Biochemist: What is the target, and which two chains are we starting from? I have these sequences.
Target, 8-oxo-dGTP diphosphatase, possibly one domain of it: MKQVNVVAFIVYKNKKILVEKRKLNKKTDPGKVVIPGGHVEQGESFEKACQRELKEELGIECQNFKFIIKLLHHTDIEDQMTHYFSCEEWKGKPVSREAEKIFWVGLKQLNILDFEIDKKAAKGFFKK
Starting binder, a nanobody: EVQLVESGGGLVQAGGSLRLSCVASGINFDIDYMAWYRQPPGNERDWVATIIEGRINYADSVKGRFTVSRDNAKNTLYLQMNSLEPEDTATYYCWDPLNDIWGQGTLVTVSS

Folding the sequences together gives this model.
């Protein structure tokens, strides 16, 4: 199984983080509720990937990404080494540019996420 | 705009059953994006179940005993609770994640 690098970003506001429901036509994890993210491009730093994907998916810009954890995610077509970052200071209004829906969840609402790796990363973020 | 009203709670003996209802009203709600939570006396609110476009996930503590269903024509989410245990005693809430709106809750008391 091919392994690729992926970033995921925890966008934080008022004790909540932003999550997305992926569209049904996505190649990986169609229809699943996840922490937003995307693939790291060749030669791209993780921080640059986060900023590019954040703009593409949500239309916002982050002041500073902080690394949380990396976790392996198995999909039907590839293994993803997912590098989780938090963004607590950002500008703009998040909009769903790629996902079916986006919405805010708090620590006690993380069970809406479909994957344990996303829950683990989010719980780690809320504990610090 | 969205309002959620839970009902169907009450006193039941261990081993018994109850069906809770959550009626959604107003505009901009989606009955396919809902969840049930419960708050035991003196404790934090705990997750029970989530429904997202037909996919239903349950907390381990209620799997096999509780069932979520809905009636889209009535804008109503149901929680069928079977084989109730005293530890199921709580106020039960429904939650609309898209609007971040909670109902007022309905109390379930399970006596031994």
């Amino acid at each position: 199984m091919k392994q690729v690098n992926v970033v995921a970003f925890i966008v934080y506001k008022n004790k909540k983080i932003l999550v997305e429901k992926r569209k049904l036509n996505k190649k990986t994890d169609p229809g699943k509720v996840v922490i937003p993210g995307g693939h790291v491009e060749q030669g791209e730093s993780f921080e640059k990937a986060c900023q590019r994907e954040l703009k593409e998916e949500l239309g916002i810009e982050c002041q500073n990404f902080k690394f949380i954890i990396k976790l392996l995610h198995h999909t039907d077509i590839e293994d993803q080494m997912t590098h989780y970052f938090s963004c607590e200071e950002w500008k703009g209004k998040p909009v769903s540019r790629e996902a079916e829906k986006i919405f805010w969840v708090g620590l006690k609402q993380l069970n809406i996420l479909d994957f344990e790796i996303d829950k683990k990363a989010a719980k780690g973020f809320f504990k610090k | 705009e969205v309002q959620l009203v839970e009902s169907g709670g009450g006193l039941v003996q261990a081993g018994g059953s109850l069906r809770l209802s959550c009626v959604a009203s107003g505009i901009n709600f989606d009955i396919d994006y809902m969840a049930w939570y419960r708050q035991p006396p003196g404790n934090e609110r705990d997750w029970v179940a989530t429904i997202i476009e037909g996919r239903i996930n349950y907390a381990d503590s209620v799997k096999g005993r509780f069932t979520v269903s809905r009636d889209n024509a009535k804008n109503t989410l149901y929680l069928q609770m079977n084989s109730l245990e005293p530890e199921d005693t709580a106020t039960y809430y429904c939650w609309d994640p898209l609007n971040d709106i909670w109902g007022q809750g309905t109390l379930v008391t399970v006596s031994s």

Structural biologist: The target is an enzyme that breaks down an oxidized DNA building block before it can be copied into DNA. The site is a patch of strands with a loop and a short helical stretch beside it. It is rich in lysine (K16, K21, K32, K101), with greasy V33, F103 and I112 among them and acidic E100 and D114 close by.

Biochemist: How does the starting binder sit there, and how far can we trust the picture?

Structural biologist: Everything here is computed: a structure prediction model supplies both the poses and the verdicts, and no assay has tested them. Binder numbers simply count along its chain. In the model, the binder's CDR1 and CDR2 cover the lysines and the greasy patch, CDR3 reaches K101, F103, Q109 and K16, and framework W47 rests on the target's N111.

Biochemist: Take R55K+L98W. R55, in CDR2, hydrogen-bonds to the target's G31 backbone and forms a salt bridge with its D114, though K32's like charge is near. L98, in CDR3, lies against the target's K101 and F103. What does the pair do to binding?

Structural biologist: It is predicted to weaken binding by a wide margin, so the parent stays. The model settles on no reliable pose, so there are no new contacts to read. Lysine keeps the positive charge but not arginine's broader hydrogen-bonding group, which may matter at G31 and D114. The larger tryptophan could equally be at fault.

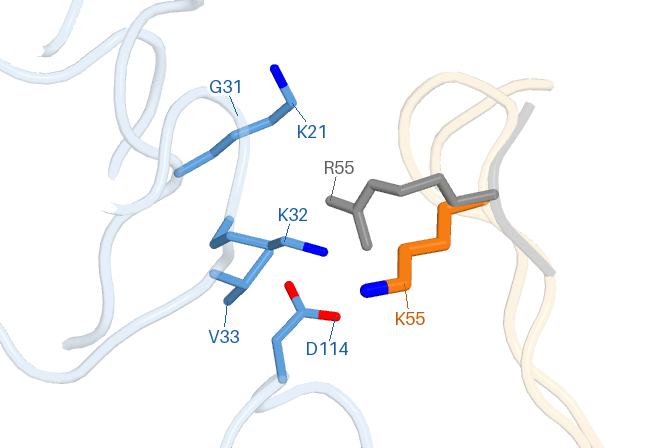
Close-up of R55K laid onto the parent's pose, with the old side chain gray, the new one orange and the target's K21, G31, K32, V33 and D114 blue. Throughout, dashed lines are the polar contacts of just the one model drawn; the text follows the consensus of the predictions, so the two can differ.

Biochemist: Next, Y33L+R55E. Y33, in CDR1, packs against the target's K21 and K101, and R55 is the G31 and D114 partner. For binding to the target, is this variant an upgrade or a downgrade?

Structural biologist: A downgrade, by prediction, and a large one. The parent is unchanged. The variant's placement is too uncertain to list contacts. Glutamate reverses the charge facing the target's D114, so repulsion is a plausible cause, but Y33L changed too and its share is unknown.

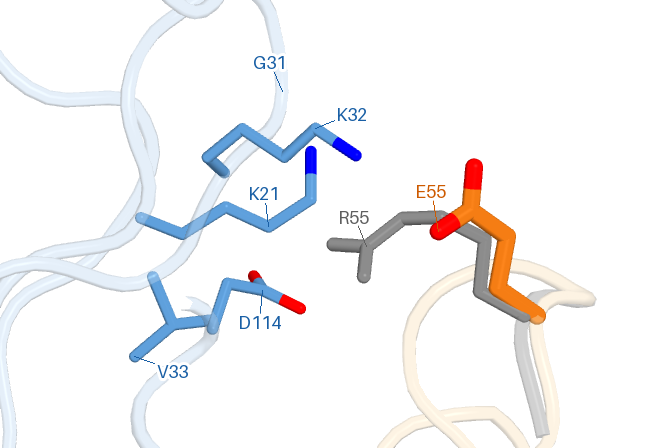
Close-up of R55E laid onto the parent's pose, with the target's K21, G31, K32, V33 and D114.

Biochemist: I52, in CDR2, touches the target's K21, V33 and I112. Could I52L cost the binder some of its grip on the target?

Structural biologist: Yes, the predicted grip loosens badly, and the parent stands. No trustworthy pose comes back. Leucine is as greasy as isoleucine and the same size, so the difference in shape is the likeliest culprit, though the contacts cannot confirm it.

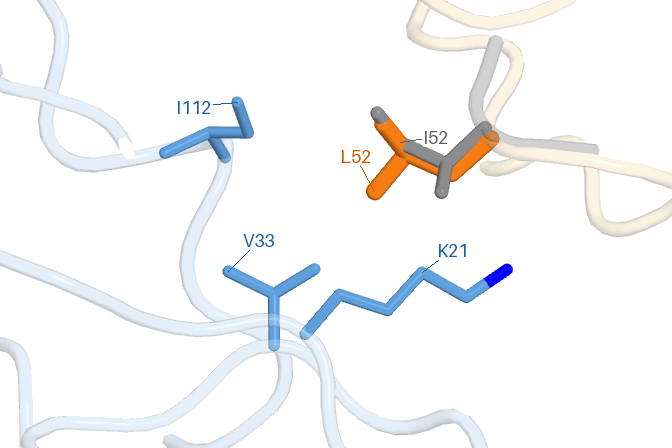
Close-up of I52L with the target's K21, V33 and I112.

Biochemist: Now R55H+L98Y, again replacing the arginine at the target's G31 and D114 and the leucine on its K101 and F103. Can it be regarded as beneficial for engagement of the target?

Structural biologist: No, it is predicted to be strongly detrimental, and we keep the parent. The model cannot place this variant with confidence either. Histidine is shorter than arginine and often uncharged, so it may serve D114 poorly. Tyrosine at 98 may contribute, and nothing here separates the two.

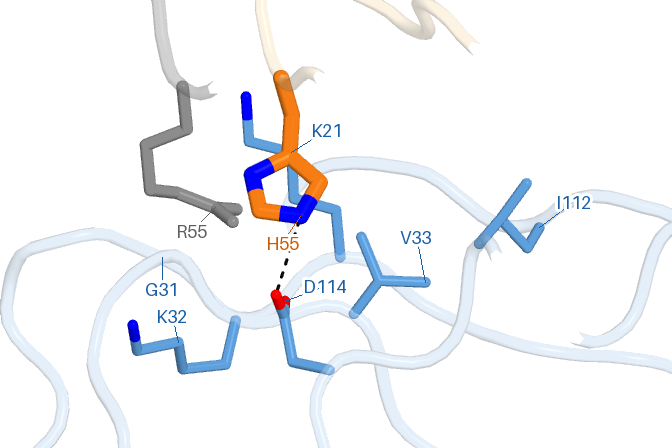
Close-up of R55H with the target's K21, G31, K32, V33, I112 and D114.

Biochemist: W95, in CDR3, packs on the target's Q109. What does W95F do to binding?

Structural biologist: The prediction is much weaker binding, so the parent holds. The new contacts remain unknown for want of a dependable pose. Phenylalanine is still aromatic but smaller, and it may not fill the space tryptophan does.

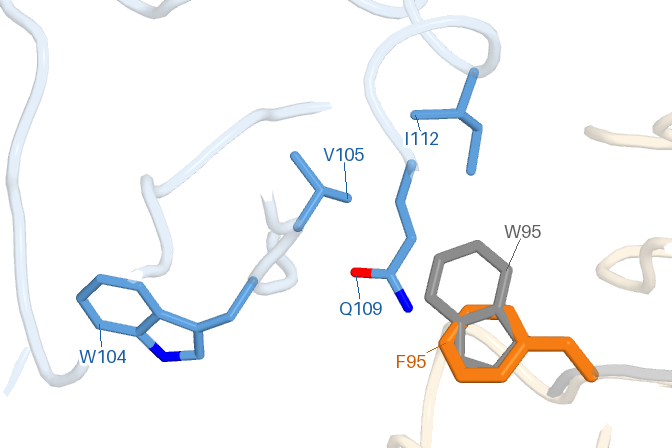
Close-up of W95F laid onto the parent's pose, with the target's W104, V105, Q109 and I112.

Biochemist: Consider D30Y+Y33Q, both in CDR1. D30 only grazes the target's K101, while Y33 packs on K21 and K101. Is the variant an upgrade or a downgrade?

Structural biologist: A downgrade, and a severe one in the model's estimate. The parent carries on. Its pose is unresolved. Glutamine gives up the aromatic ring that lay over the lysines, and D30Y removes a negative charge near K101. Either could hurt, and they were not tried apart.

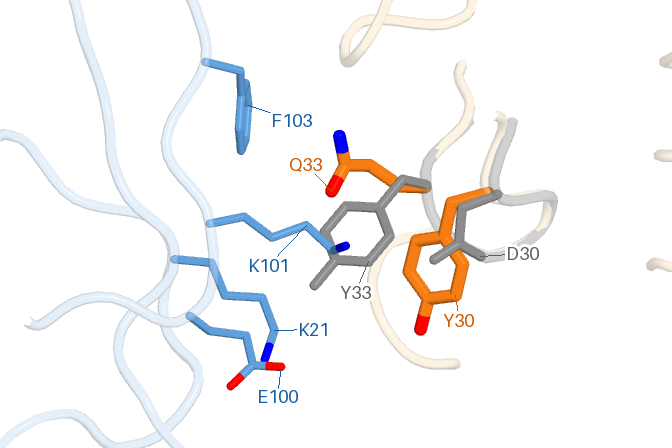
Close-up of D30Y and Y33Q laid onto the parent's pose, with the target's K21, E100, K101 and F103.

Biochemist: Y33F+L98R keeps a ring on the target's K21 and K101, but puts arginine where leucine met K101 and F103. Could it cost the binder some of its grip?

Structural biologist: Yes, the grip is expected to loosen, clearly though less drastically than in the steps so far. The parent remains. The modelled position is not firm enough to read. Arginine beside the target's K101 would set two positive charges close together, a possible reason, though the pair leaves Y33F's own effect open.

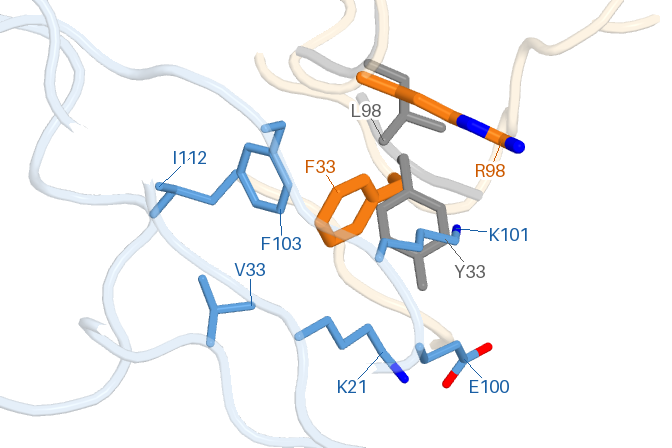
Close-up of Y33F and L98R with the target's K21, V33, E100, K101, F103 and I112.

Biochemist: I52V+R55T trims two CDR2 side chains, one on the target's K21, V33 and I112, the other on G31 and D114. Can that be regarded as beneficial?

Structural biologist: No, the model calls it heavily detrimental, and the parent is kept. Again the complex is not confidently placed. Threonine has no charge to offer the target's D114, and valine is smaller than isoleucine. Both losses are plausible causes, and the step cannot apportion them.

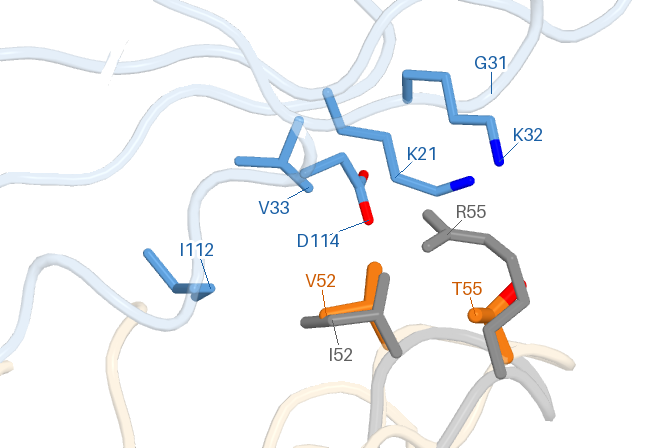
Close-up of I52V and R55T with the target's K21, G31, K32, V33, I112 and D114.

Biochemist: P97, in CDR3, rests on the target's F103 and I112. What does P97L do to binding?

Structural biologist: Predicted binding weakens sharply, and the parent does not change. No contacts can be assigned. Leucine is greasy enough for F103 and I112, so lost hydrophobicity is an unlikely explanation. Proline's rigidity may help hold the loop.

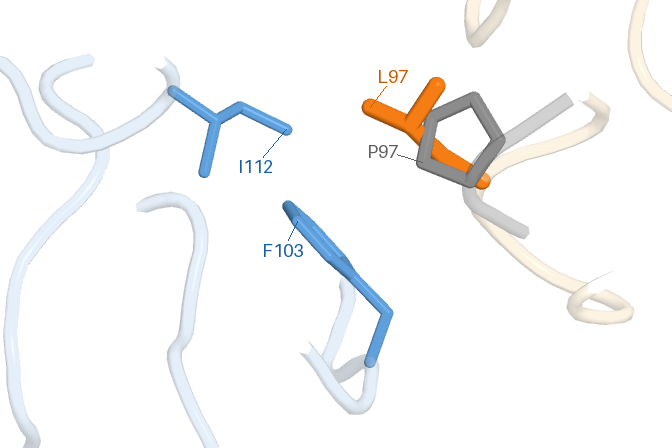
Close-up of P97L with the target's F103 and I112.

Biochemist: Then Y33F+E53T. Y33 packs on the target's K21 and K101. E53, in CDR2, packs on K21 and forms a salt bridge with it, with the like charge of E100 nearby. Upgrade or downgrade?

Structural biologist: An upgrade, by prediction, and a clear one, so this variant becomes the parent. F33 now packs on the target's K101 and F103, while T53 makes only slight contact with K21 and the salt bridge is gone. Phenylalanine, greasier than tyrosine, may suit F103. Still, the two substitutions came together, so neither earns the credit yet.

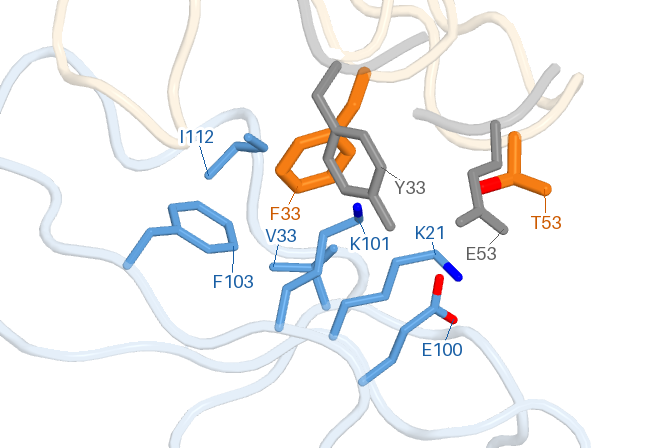
Close-up of Y33F and E53T with the target's K21, V33, E100, K101, F103 and I112.

Biochemist: In this new parent, I52 touches the target's K21 and V33, and R55 keeps its G31 and D114 contacts. Could I52P+R55K cost the binder some of its grip?

Structural biologist: Yes, a large loss of grip is predicted, and the parent stays put. The model offers no pose worth interpreting. Proline is rigid and smaller than isoleucine, which may disturb CDR2, but R55K is present too, so the blame stays shared.

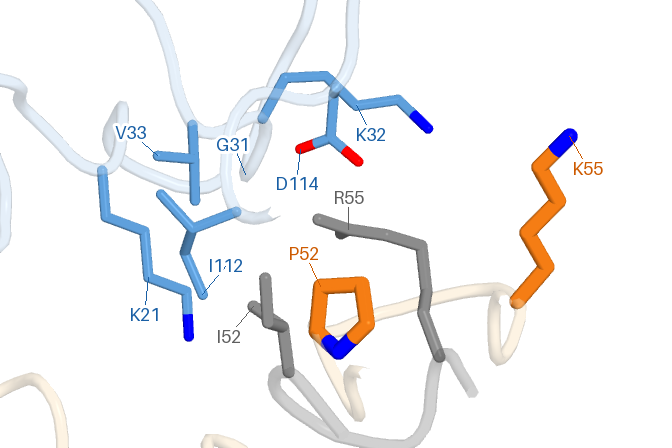
Close-up of I52P and R55K with the target's K21, G31, K32, V33, I112 and D114.

Biochemist: F33Y+R55D restores tyrosine where F33 meets the target's K101 and F103, and swaps out the arginine at G31 and D114. Is it beneficial for engagement?

Structural biologist: No, it is predicted to be very detrimental. The parent is retained, and the variant's contacts cannot be determined. Aspartate would face the target's D114 with the same charge, a likely problem, though F33Y may add to it.

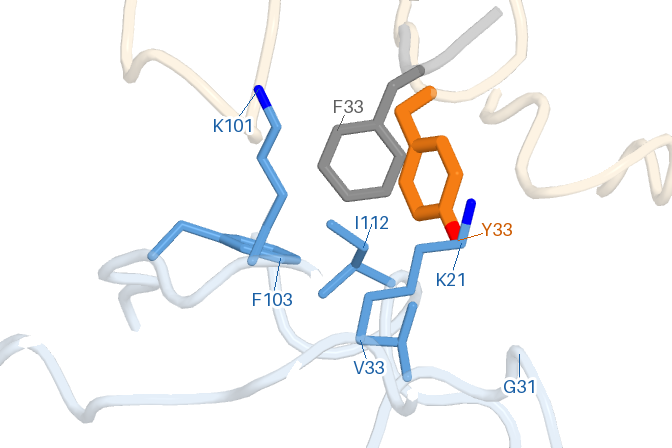
Close-up of F33Y with the target's K21, G31, V33, K101, F103 and I112.

Biochemist: I52W puts a much larger side chain where I52 meets the target's K21 and V33. What does it do to binding?

Structural biologist: It weakens binding greatly, according to the model, and the parent persists. The interface is left undefined. Tryptophan is probably too bulky for the space isoleucine occupies.

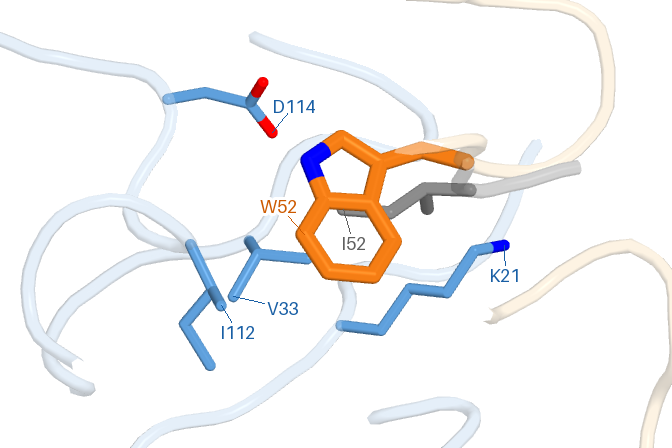
Close-up of I52W with the target's K21, V33, I112 and D114.

Biochemist: L98G leaves almost nothing of the side chain that packs on the target's K101 and F103. Upgrade or downgrade?

Structural biologist: A downgrade, in prediction, of plain rather than drastic size. The parent is kept. This time the contacts are readable: G98 loses K101 and just grazes F103, while the binder's F33 gains contact with the target's I112. That gain apparently does not make up for the missing leucine side chain.

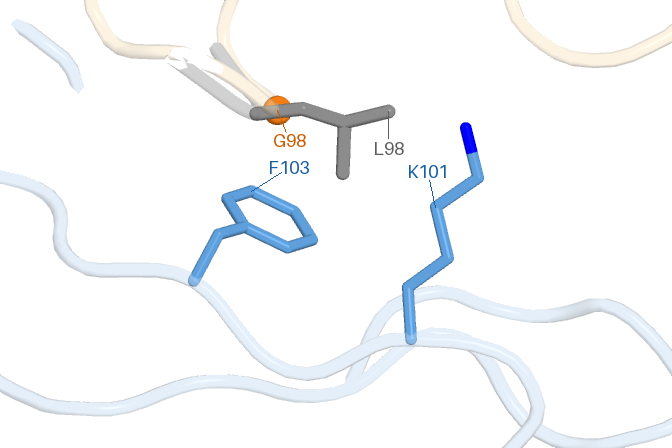
Close-up of L98G with the target's K101 and F103.

Biochemist: T53, in CDR2, has only slight contact with the target's K21. Could T53D cost the binder some of its grip?

Structural biologist: No, the predicted grip tightens, clearly, and T53D joins the parent. D53 forms a salt bridge with the target's K21, although E100's like charge is close. The attraction to K21 probably outweighs that repulsion. As the only substitution here, T53D accounts for the gain.

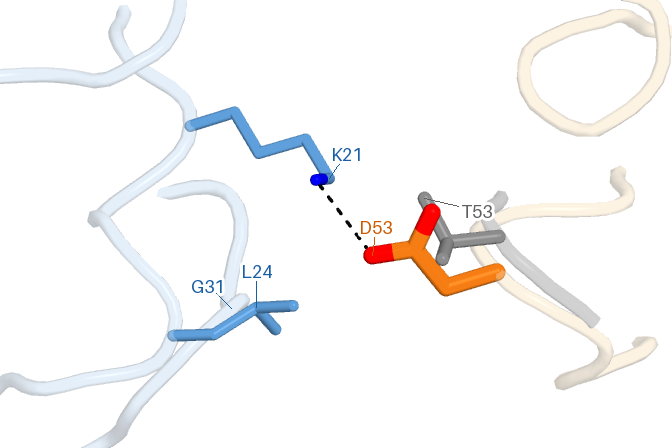
Close-up of T53D with the target's K21, L24 and G31.

Biochemist: In the updated parent, F33 packs on the target's K21, K101 and F103, and L98 on K101. Can F33Y+L98E be regarded as beneficial?

Structural biologist: No, it is predicted to be detrimental, to a plain degree, so the parent stays. Yet the contacts look richer. Y33 keeps its packing and adds a hydrogen bond to the target's K21, and E98 packs on K101 and F103 and forms a salt bridge with K101. Elsewhere, the binder's Y37 gains packing on Q109, and D53 packs on K21 and is no longer close to E100. These contacts do not explain the poorer result.

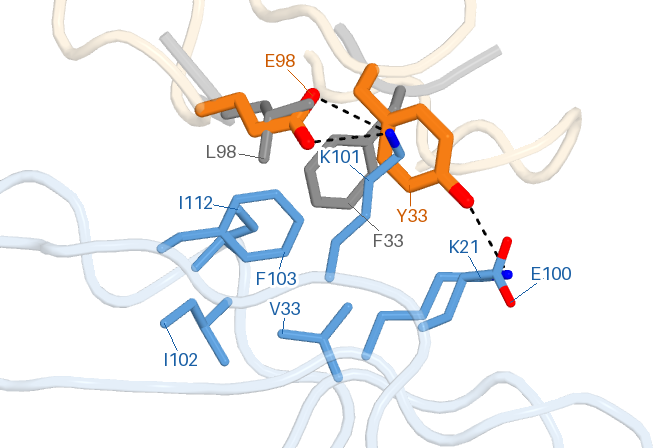
Close-up of F33Y and L98E with the target's K21, V33, E100, K101, I102, F103 and I112.

Biochemist: And F33Y alone, at the same K21, K101 and F103 site on the target? What does that do to binding?

Structural biologist: Binding is predicted to weaken, plainly, and the parent is not replaced. Y33 touches the same three target residues, and D53 gains packing on K21, but the binder's D30 loses its salt bridge with K101. That loss may be part of the reason. On this parent, then, phenylalanine is favored over tyrosine at 33.

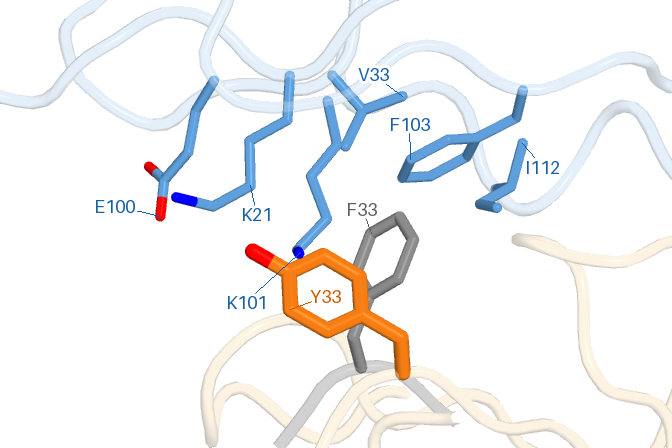
Close-up of F33Y with the target's K21, V33, E100, K101, F103 and I112.

Biochemist: So which design stands as the best, and how does it differ from the start?

Structural biologist: The parent from T53D does. It carries Y33F and E53D relative to the start, is predicted to bind far better, and has a moderately confident interface.
Best design: EVQLVESGGGLVQAGGSLRLSCVASGINFDIDFMAWYRQPPGNERDWVATIIDGRINYADSVKGRFTVSRDNAKNTLYLQMNSLEPEDTATYYCWDPLNDIWGQGTLVTVSS

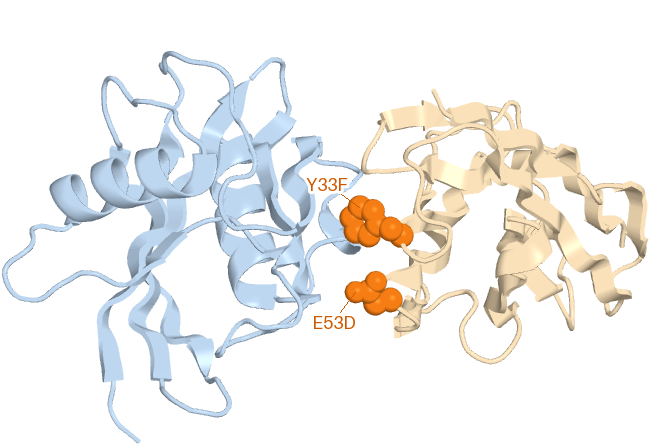
The whole complex of the best design, target pale blue and binder pale orange, with the side chains that differ from the start as orange spheres.

Biochemist: What, then, does this target want from a binder?

Structural biologist: The predictions favor a greasy aromatic at 33, phenylalanine over tyrosine, against the target's K21, K101 and F103. At 53 they favor aspartate over threonine, to pair with K21. Glutamate made that salt bridge too, but it was never compared directly with aspartate on the same parent. Position 30 is best left acidic, since D30 pairs with K101 in the best design, though its only substitution came with another.

Biochemist: And the positions to leave alone?

Structural biologist: Keep I52: leucine and tryptophan each fail alone in the predictions, and valine and proline fail in company. Keep W95 and P97, whose single replacements, phenylalanine and leucine, were both predicted to be far worse. Keep a leucine at 98, because glycine alone is worse, while the bulky or charged replacements fared badly only alongside other changes. R55 deserves caution: every variant lacking it did far worse, but always with a second substitution, so its importance is likely rather than isolated. Above all, avoid placing negative charge near the target's D114 or extra positive charge near its K101, and don't judge a variant by its contacts alone, since F33Y+L98E gained several and was still predicted to bind less well.